Reshaping a nanobody against a selenoprotein W-related protein

The starting design was a 124-residue nanobody, modelled against a largely helical patch of a selenoprotein W-related protein from Oxalobacteraceae. All structures and binding effects here were computed rather than measured.

Target sequence: MTTVQLMTVREIRKAGSGMLGEWIAVQDAQGSYKVRCGDIELCTVNGKKTRKFRSLDVLRQALKEEIGVTEFRVQEEQT

Starting nanobody, numbered sequentially rather than by an antibody scheme: QVQLQQSGGGLVQAGGSLRLSCAASGRIDDSYTYGWFRQAPGKEREFVGGIFLDIDITTYADSVRGRFTISRDDAKATVYLQMNSLKPEDTAVYYCATVDIESYYSISDSHLIWGQGTQVTVSS

Modelled complex:
Amino acid sequence: MTTVQLMTVREIRKAGSGMLGEWIAVQDAQGSYKVRCGDIELCTVNGKKTRKFRSLDVLRQALKEEIGVTEFRVQEEQT
Amino acid sequence: QVQLQQSGGGLVQAGGSLRLSCAASGRIDDSYTYGWFRQAPGKEREFVGGIFLDIDITTYADSVRGRFTISRDDAKATVYLQMNSLKPEDTAVYYCATVDIESYYSISDSHLIWGQGTQVTVSS
């Protein structure tokens, strides 16, 4: 079982977003999106829960403004 | 300023193994992230994997997952790339890199400090 590592925006900034690999927006069955980069998944500060986005537009804006990521792929969750 | 010295490359037959080393020196206390990249002739440099010392996480590109392993020896300030089950398509110049401390305060641009590069050649 692949272990997912949750990282907050602050942790991603400290690691350097260009040092983490390829960024991917993953759409779940409800049409919401989460953000992955290799084994890393973007999380909230409070409770360290997977951060969900209601649309790609919201996701794109957050990645650009919060961690400086402007390129990403989109895929559907395989469950 | 951090300096990175690489070693351990060379020629190996397909299916073989090599271990690359990346020794950090100088101002290393502020270097929390180390990564491995590679560049084959005529191609853009690509991410291979990284290690994040602050939270003790490793990550890998899909093309090397399960075959390559990143580790660290804290006493030697050295990061390793263990490459197993090597294929001819792994042939490249391999670079280690770390994040410049000033990039820690920037949202948009990471300034990477690079090692000198190590040639890895995998023959059929």

The target's M19 lay among the binder's T33, F37, F47, A97, V99 and L112, a mostly nonpolar surround. The target's K14 rested against the binder's Y32 and Y104 and formed a salt bridge with its D54. The binder's T33 also hydrogen-bonded to the backbone of target A15, and its framework R65 paired with target D39.

The first trial made four swaps in the binder: I55L and I57F in CDR2, V99R and S108G in CDR3. I55, I57 and V99 had touched the target's M7, Q5 and M19 respectively, while S108 had no steady partner. Think of the set as a predicted upgrade to binding; it became the current lead. L55 kept target M7, F57 spread across target Q5, D39 and I40, and G108 grazed target G68. R99 lay against target G16 and hydrogen-bonded to the target backbone at R13 and K14. The broader ring and new hydrogen bonds may have helped, but no swap was isolated.

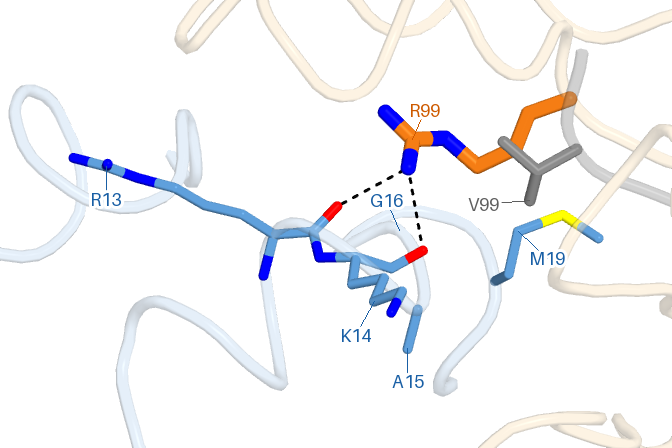
V99R beside target R13, K14 and G16, with the old side chain gray, the new one orange and target residues blue. The close-ups each come from a single predicted structure, whose polar contacts are dashed; a bond that most other predictions lack is treated as absent in the text.

The second trial combined Y32E, at a ring touching target K14, with F57Y, at the ring over target Q5, D39 and I40. Against the target, the pair made for an essentially unchanged binder in the prediction, and was dropped. E32 found no steady partner despite its complementary charge, and Y57 kept target Q5 and I40. Small gains elsewhere may have offset the losses.

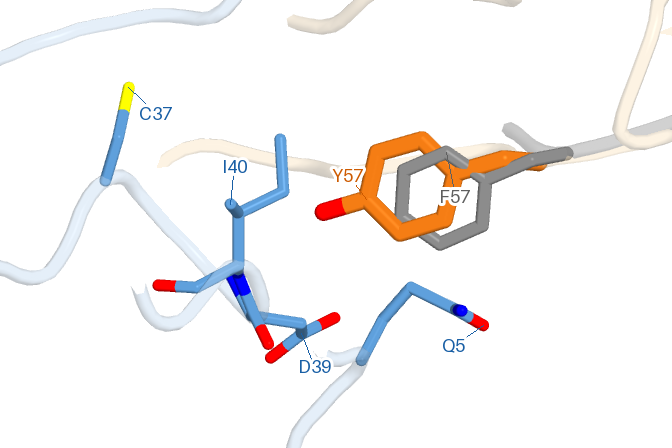
F57Y beside target Q5, D39 and I40.

Next, Y32A and Y104L replaced both tyrosines lying against target K14. With these swaps, computed affinity held steady, and the lead stayed. A32 lost contact and L104 only brushed the lysine, but the binder's Y105 now leaned on it, perhaps standing in for the missing rings.

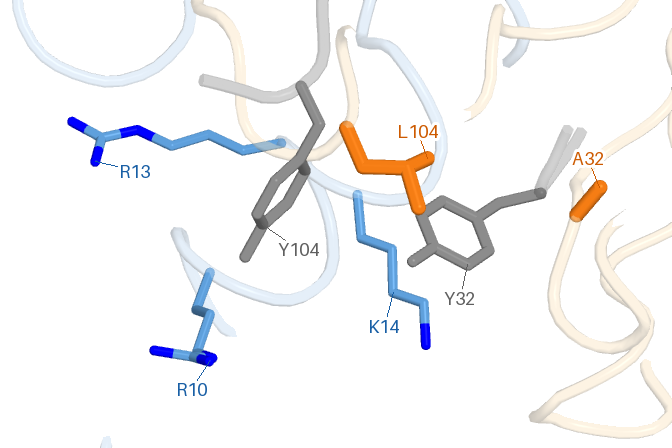
Y104L and Y32A near target R10, R13 and K14.

The fourth trial paired R99V, at the arginine bonded to the target backbone, with L112S, at a leucine touching target M19. Versus the current lead, it was predicted to bind far worse, and no reliable bound arrangement emerged. The starting design had tolerated V99, so suspicion fell on L112S: a small polar serine is a poor companion for a greasy methionine.

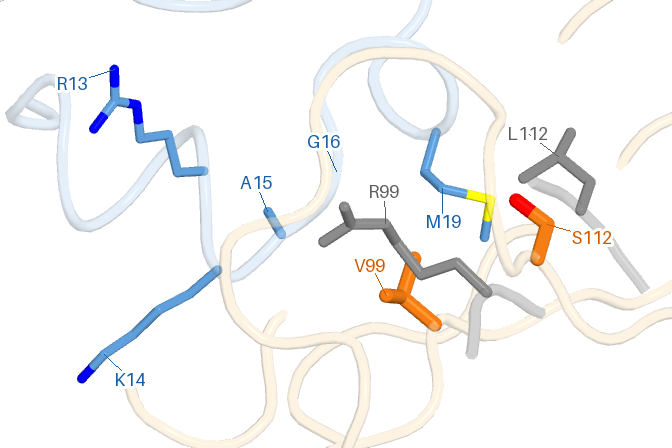
R99V and L112S near target R13, K14, G16 and M19.

Y32R, F57L and R99E came next, altering the binder's contacts with target K14, the patch around target I40, and the target backbone at R13 and K14. The computed verdict was that they seemed to hurt binding badly. The binder could not be placed with confidence. Glutamate cannot donate hydrogen bonds to backbone carbonyls as arginine can, and R32 might have repelled target K14, though the blame could not be divided.

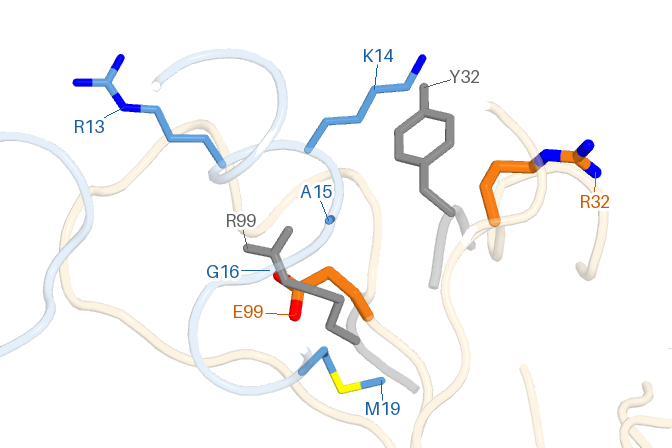
R99E and Y32R near target R13, K14 and G16.

The sixth trial made F52Y, where the ring touched target A15 and L20, and R99M, again at the backbone-bonded arginine. With the current lead as the baseline, predicted affinity stayed level, and neither swap was kept. Y52 held its contacts and added a hydrogen bond to the backbone of target M19. M99 lost the arginine's hydrogen bonds but still lay on target G16, suggesting that those bonds were dispensable or that Y52 compensated.

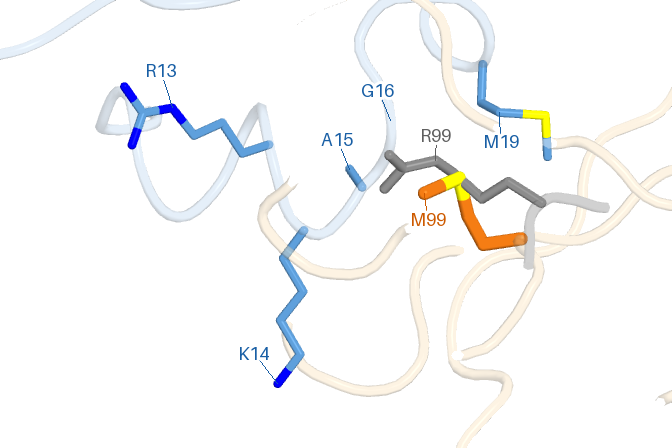
R99M beside target R13, K14 and G16.

L55F and F57I then exchanged side-chain types within CDR2, where L55 had touched target M7 and F57 had covered target Q5, D39 and I40. Think of this as a neutral change for predicted binding, leaving the lead in place. F55 met target E11, while I57 reached only target Q5. The binder's T59 lost its hydrogen bond to target D39 but settled against target I40, possibly making up for the smaller neighbour.

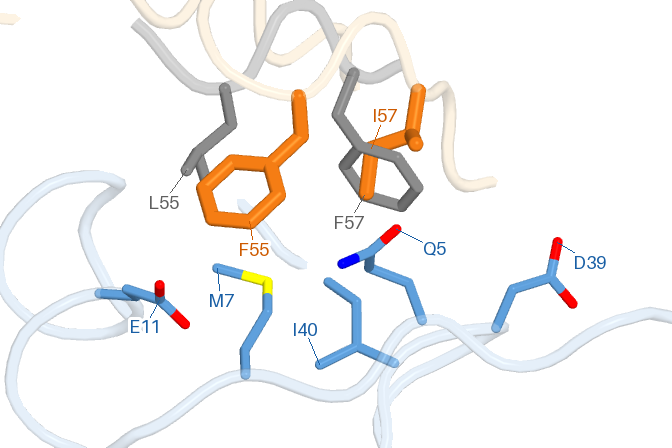
F57I and L55F near target Q5, M7, E11 and I40.

The eighth trial joined G35L, at a glycine just grazing target M19, to Y104F, at a tyrosine on target K14. Against the target, these made for a far worse binder by computation, with no dependable pose. Position 104 had already tolerated leucine, so the likelier cause was G35L, which may have crowded the space that the target's methionine occupied.

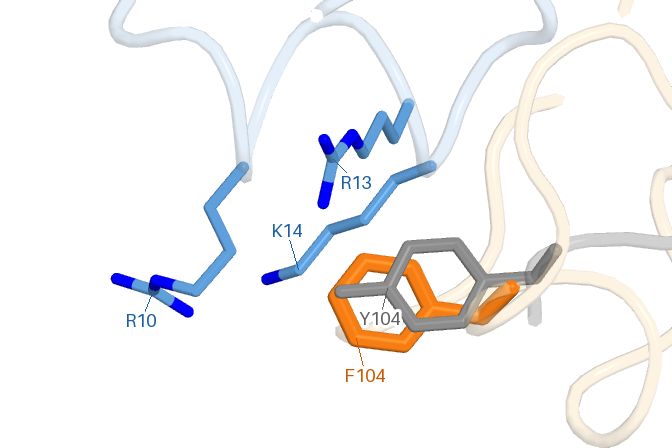
Y104F beside target R10, R13 and K14.

In the ninth trial, D54E lengthened the acid paired with target K14, and I107L reshaped a side chain touching target R13 and E66. Through these swaps the modelled affinity rose, and this became the current lead. E54 kept the salt bridge, although it approached the like charge of target E11, and L107 touched target R13 and I67. Several contacts elsewhere were lost, so the contacts did not clearly explain the gain.

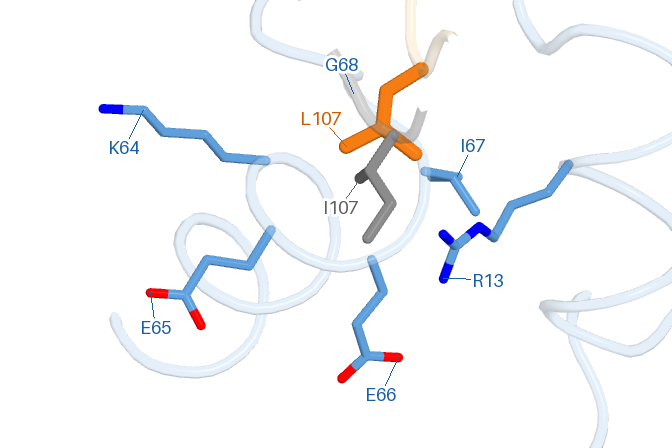
I107L beside target R13, E66 and I67.

F52I and L112I followed. In this lead, F52 lay against target M7, E11, K14 and A15, and L112 against target M19. Versus the current lead, the pair was predicted to bind better, and both were carried forward. I52 touched target M7, A15 and L20, while I112 stayed on target M19 and the binder's F37 left it. A compact branched side chain may have suited the nonpolar patch better, though either swap could have been responsible.

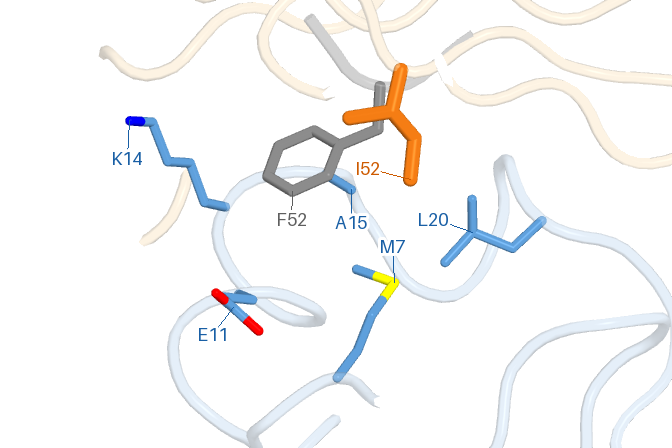
F52I among target M7, E11, K14, A15 and L20.

The eleventh trial made Y34M, at a residue skimming target M19, and I101S, at one with no steady target contact. In the prediction, the swaps seemed not to matter for binding, and they were set aside. M34 still only skimmed the methionine and S101 found no partner, as might be expected of positions contributing little to the interface.

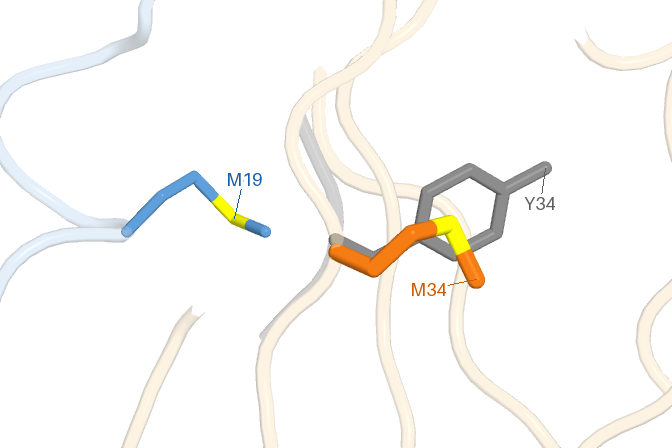
Y34M near target M19.

Next were Y105D and L107M, where Y105 had brushed target R13 and L107 had rested on target I67. Taking the current lead as the baseline, computed affinity was about the same, so the lead stood. D105 made no lasting contact, and M107 shifted to target G68. One flexible nonpolar side chain apparently substituted for another.

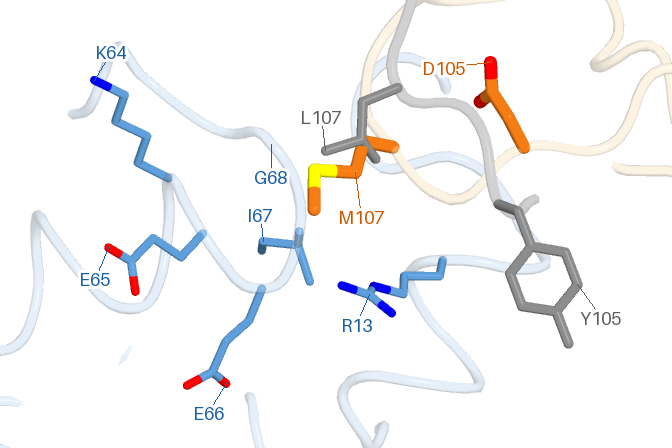
L107M and Y105D near target R13, I67 and G68.

The thirteenth trial combined Y34V, at the fringe of target M19, with I52R, at the isoleucine touching target M7, A15 and L20. Think of the pair as a large predicted downgrade to binding. No trustworthy pose was found. Forcing a long, charged arginine into a nonpolar patch was the probable cause, although an effect of V34 on the binder's own shape could not be excluded.

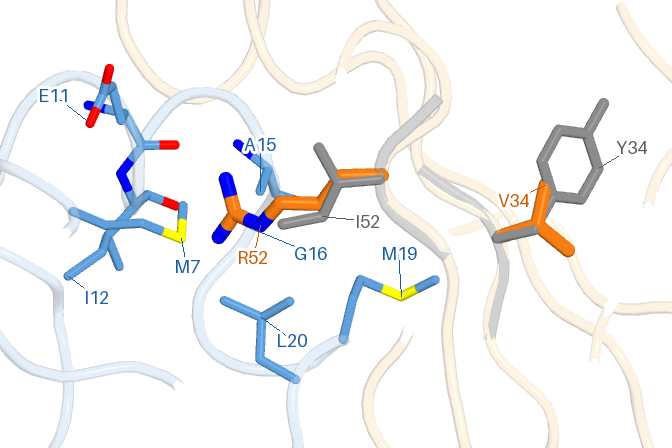
I52R and Y34V, laid onto the earlier design's pose, near target M7, A15, M19 and L20.

G50V, I101S and S110E were then tried together. G50 had scarcely reached target M19, and the other two had no steady partners. Against the target, the trio made for a better predicted binder and became the current lead. V50 touched target L20, and S101 stayed free. E110 lay on target G16 and hydrogen-bonded to the side chain of target S17 and the backbone of target S17 and G18. Both the added nonpolar contact and the hydrogen bonds were plausible reasons.

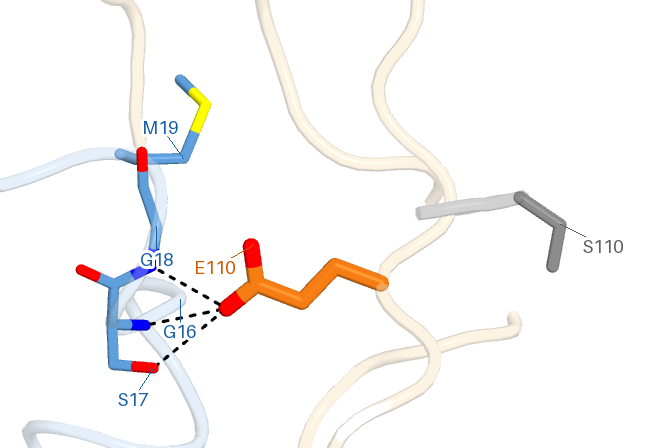
S110E beside target G16, S17 and G18, with the old binder laid onto the new pose.

The fifteenth trial made S101T, at that free serine, and E110S, at the glutamate bonded to target S17 and G18. Through these swaps the expected affinity held steady, and the lead was retained. Neither new residue kept a target contact. Losing the hydrogen bonds at so little cost suggested that G50V had supplied most of the preceding gain. Exposed hydrogen bonds often earn little, because water can satisfy the same groups.

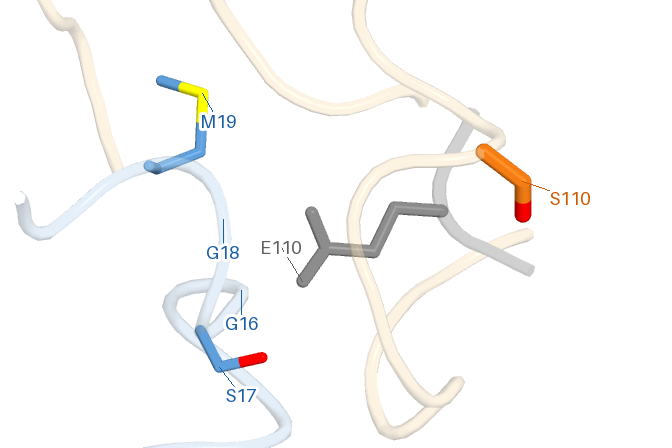
E110S beside target G16, S17 and G18.

F57L and Y104D next replaced two rings, the first over target Q5, D39 and I40, the second on target K14. Versus the current lead, this variant was predicted to bind worse. L57 reached only target Q5, and D104 formed no steady contact, even with the lysine. Each ring had been replaced earlier without an overall penalty, so the cost may have come from losing both, or from these particular replacements.

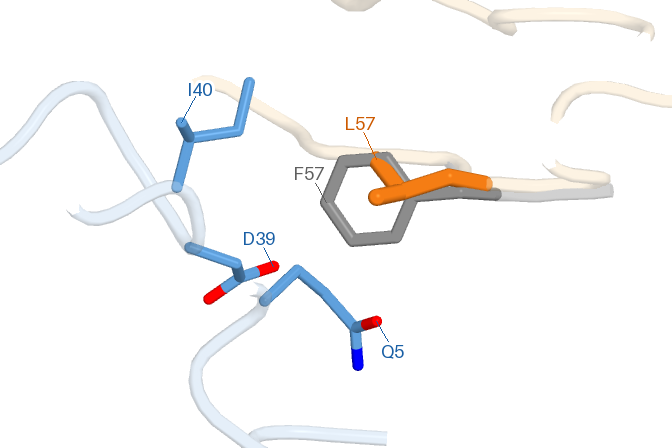
F57L beside target Q5, D39 and I40.

The seventeenth trial made V50M, R99Q, S106K and L107Y. V50 had touched target L20, and R99 had bonded to the backbone of target R13 while lying on target G16 and M19. S106 had grazed target R13, and L107 had met target E65, I67 and G68. By computation, the set seemed to hurt binding greatly. M50 kept its contact, Q99 had only a hydrogen bond to the backbone of target K14, and K106 and Y107 had no steady partners. The binder's Y105 also left target R10 and K14, suggesting that CDR3 had loosened as a whole.

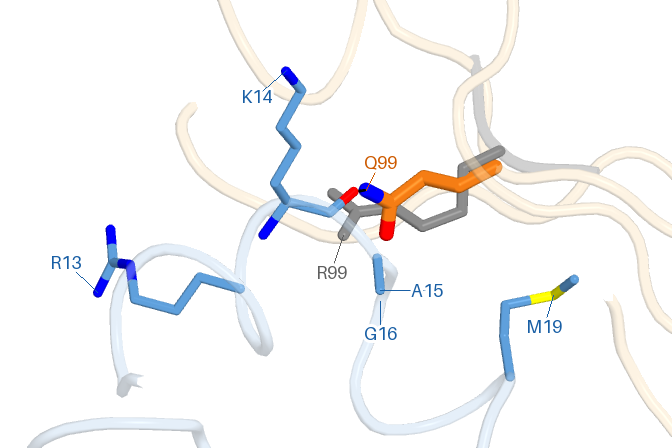
R99Q beside target R13, K14, G16 and M19.

The best design overall was the lead from the fourteenth trial, predicted to bind far better than the start and modelled with a confident interface. It carried G50V, F52I, D54E, I55L, I57F, V99R, I101S, I107L, S108G, S110E and L112I.

Final sequence: QVQLQQSGGGLVQAGGSLRLSCAASGRIDDSYTYGWFRQAPGKEREFVGVIILELDFTTYADSVRGRFTISRDDAKATVYLQMNSLKPEDTAVYYCATRDSESYYSLGDEHIIWGQGTQVTVSS

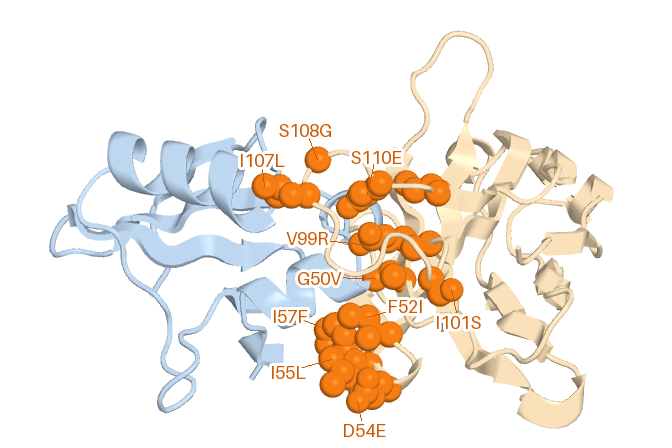
The whole final complex, with the target pale blue, the binder pale orange and side chains that differ from the start as orange spheres.

Taken together, the predictions favored a nonpolar cradle for the target's M19 and L20, built from the binder's T33, F37, F47, V50, A97 and I112, with glycine left at 35. They favored a hydrophobic residue at binder position 52 toward target M7, a ring at 57 over target Q5, D39 and I40, and leucine or methionine at 107 near target I67 and G68. Around these, the best design held target K14 with an acid at 54 and tyrosines at 32, 104 and 105, and held target D39 with T59 and R65. Binder position 99 suited a long side chain reaching target G16, arginine or perhaps methionine, while 101 and 110 were forgiving.

The changes to avoid, each inferred from swaps made in combination, were bulk at binder position 35, arginine at 52, an acid at 99, a small polar residue at 112, tyrosine at 107, and removal of the rings at 57 and 104 together. New acids placed near the target's R13 and K14 formed no steady salt bridges, and the predictions generally favored well-fitted nonpolar contact over such added charge.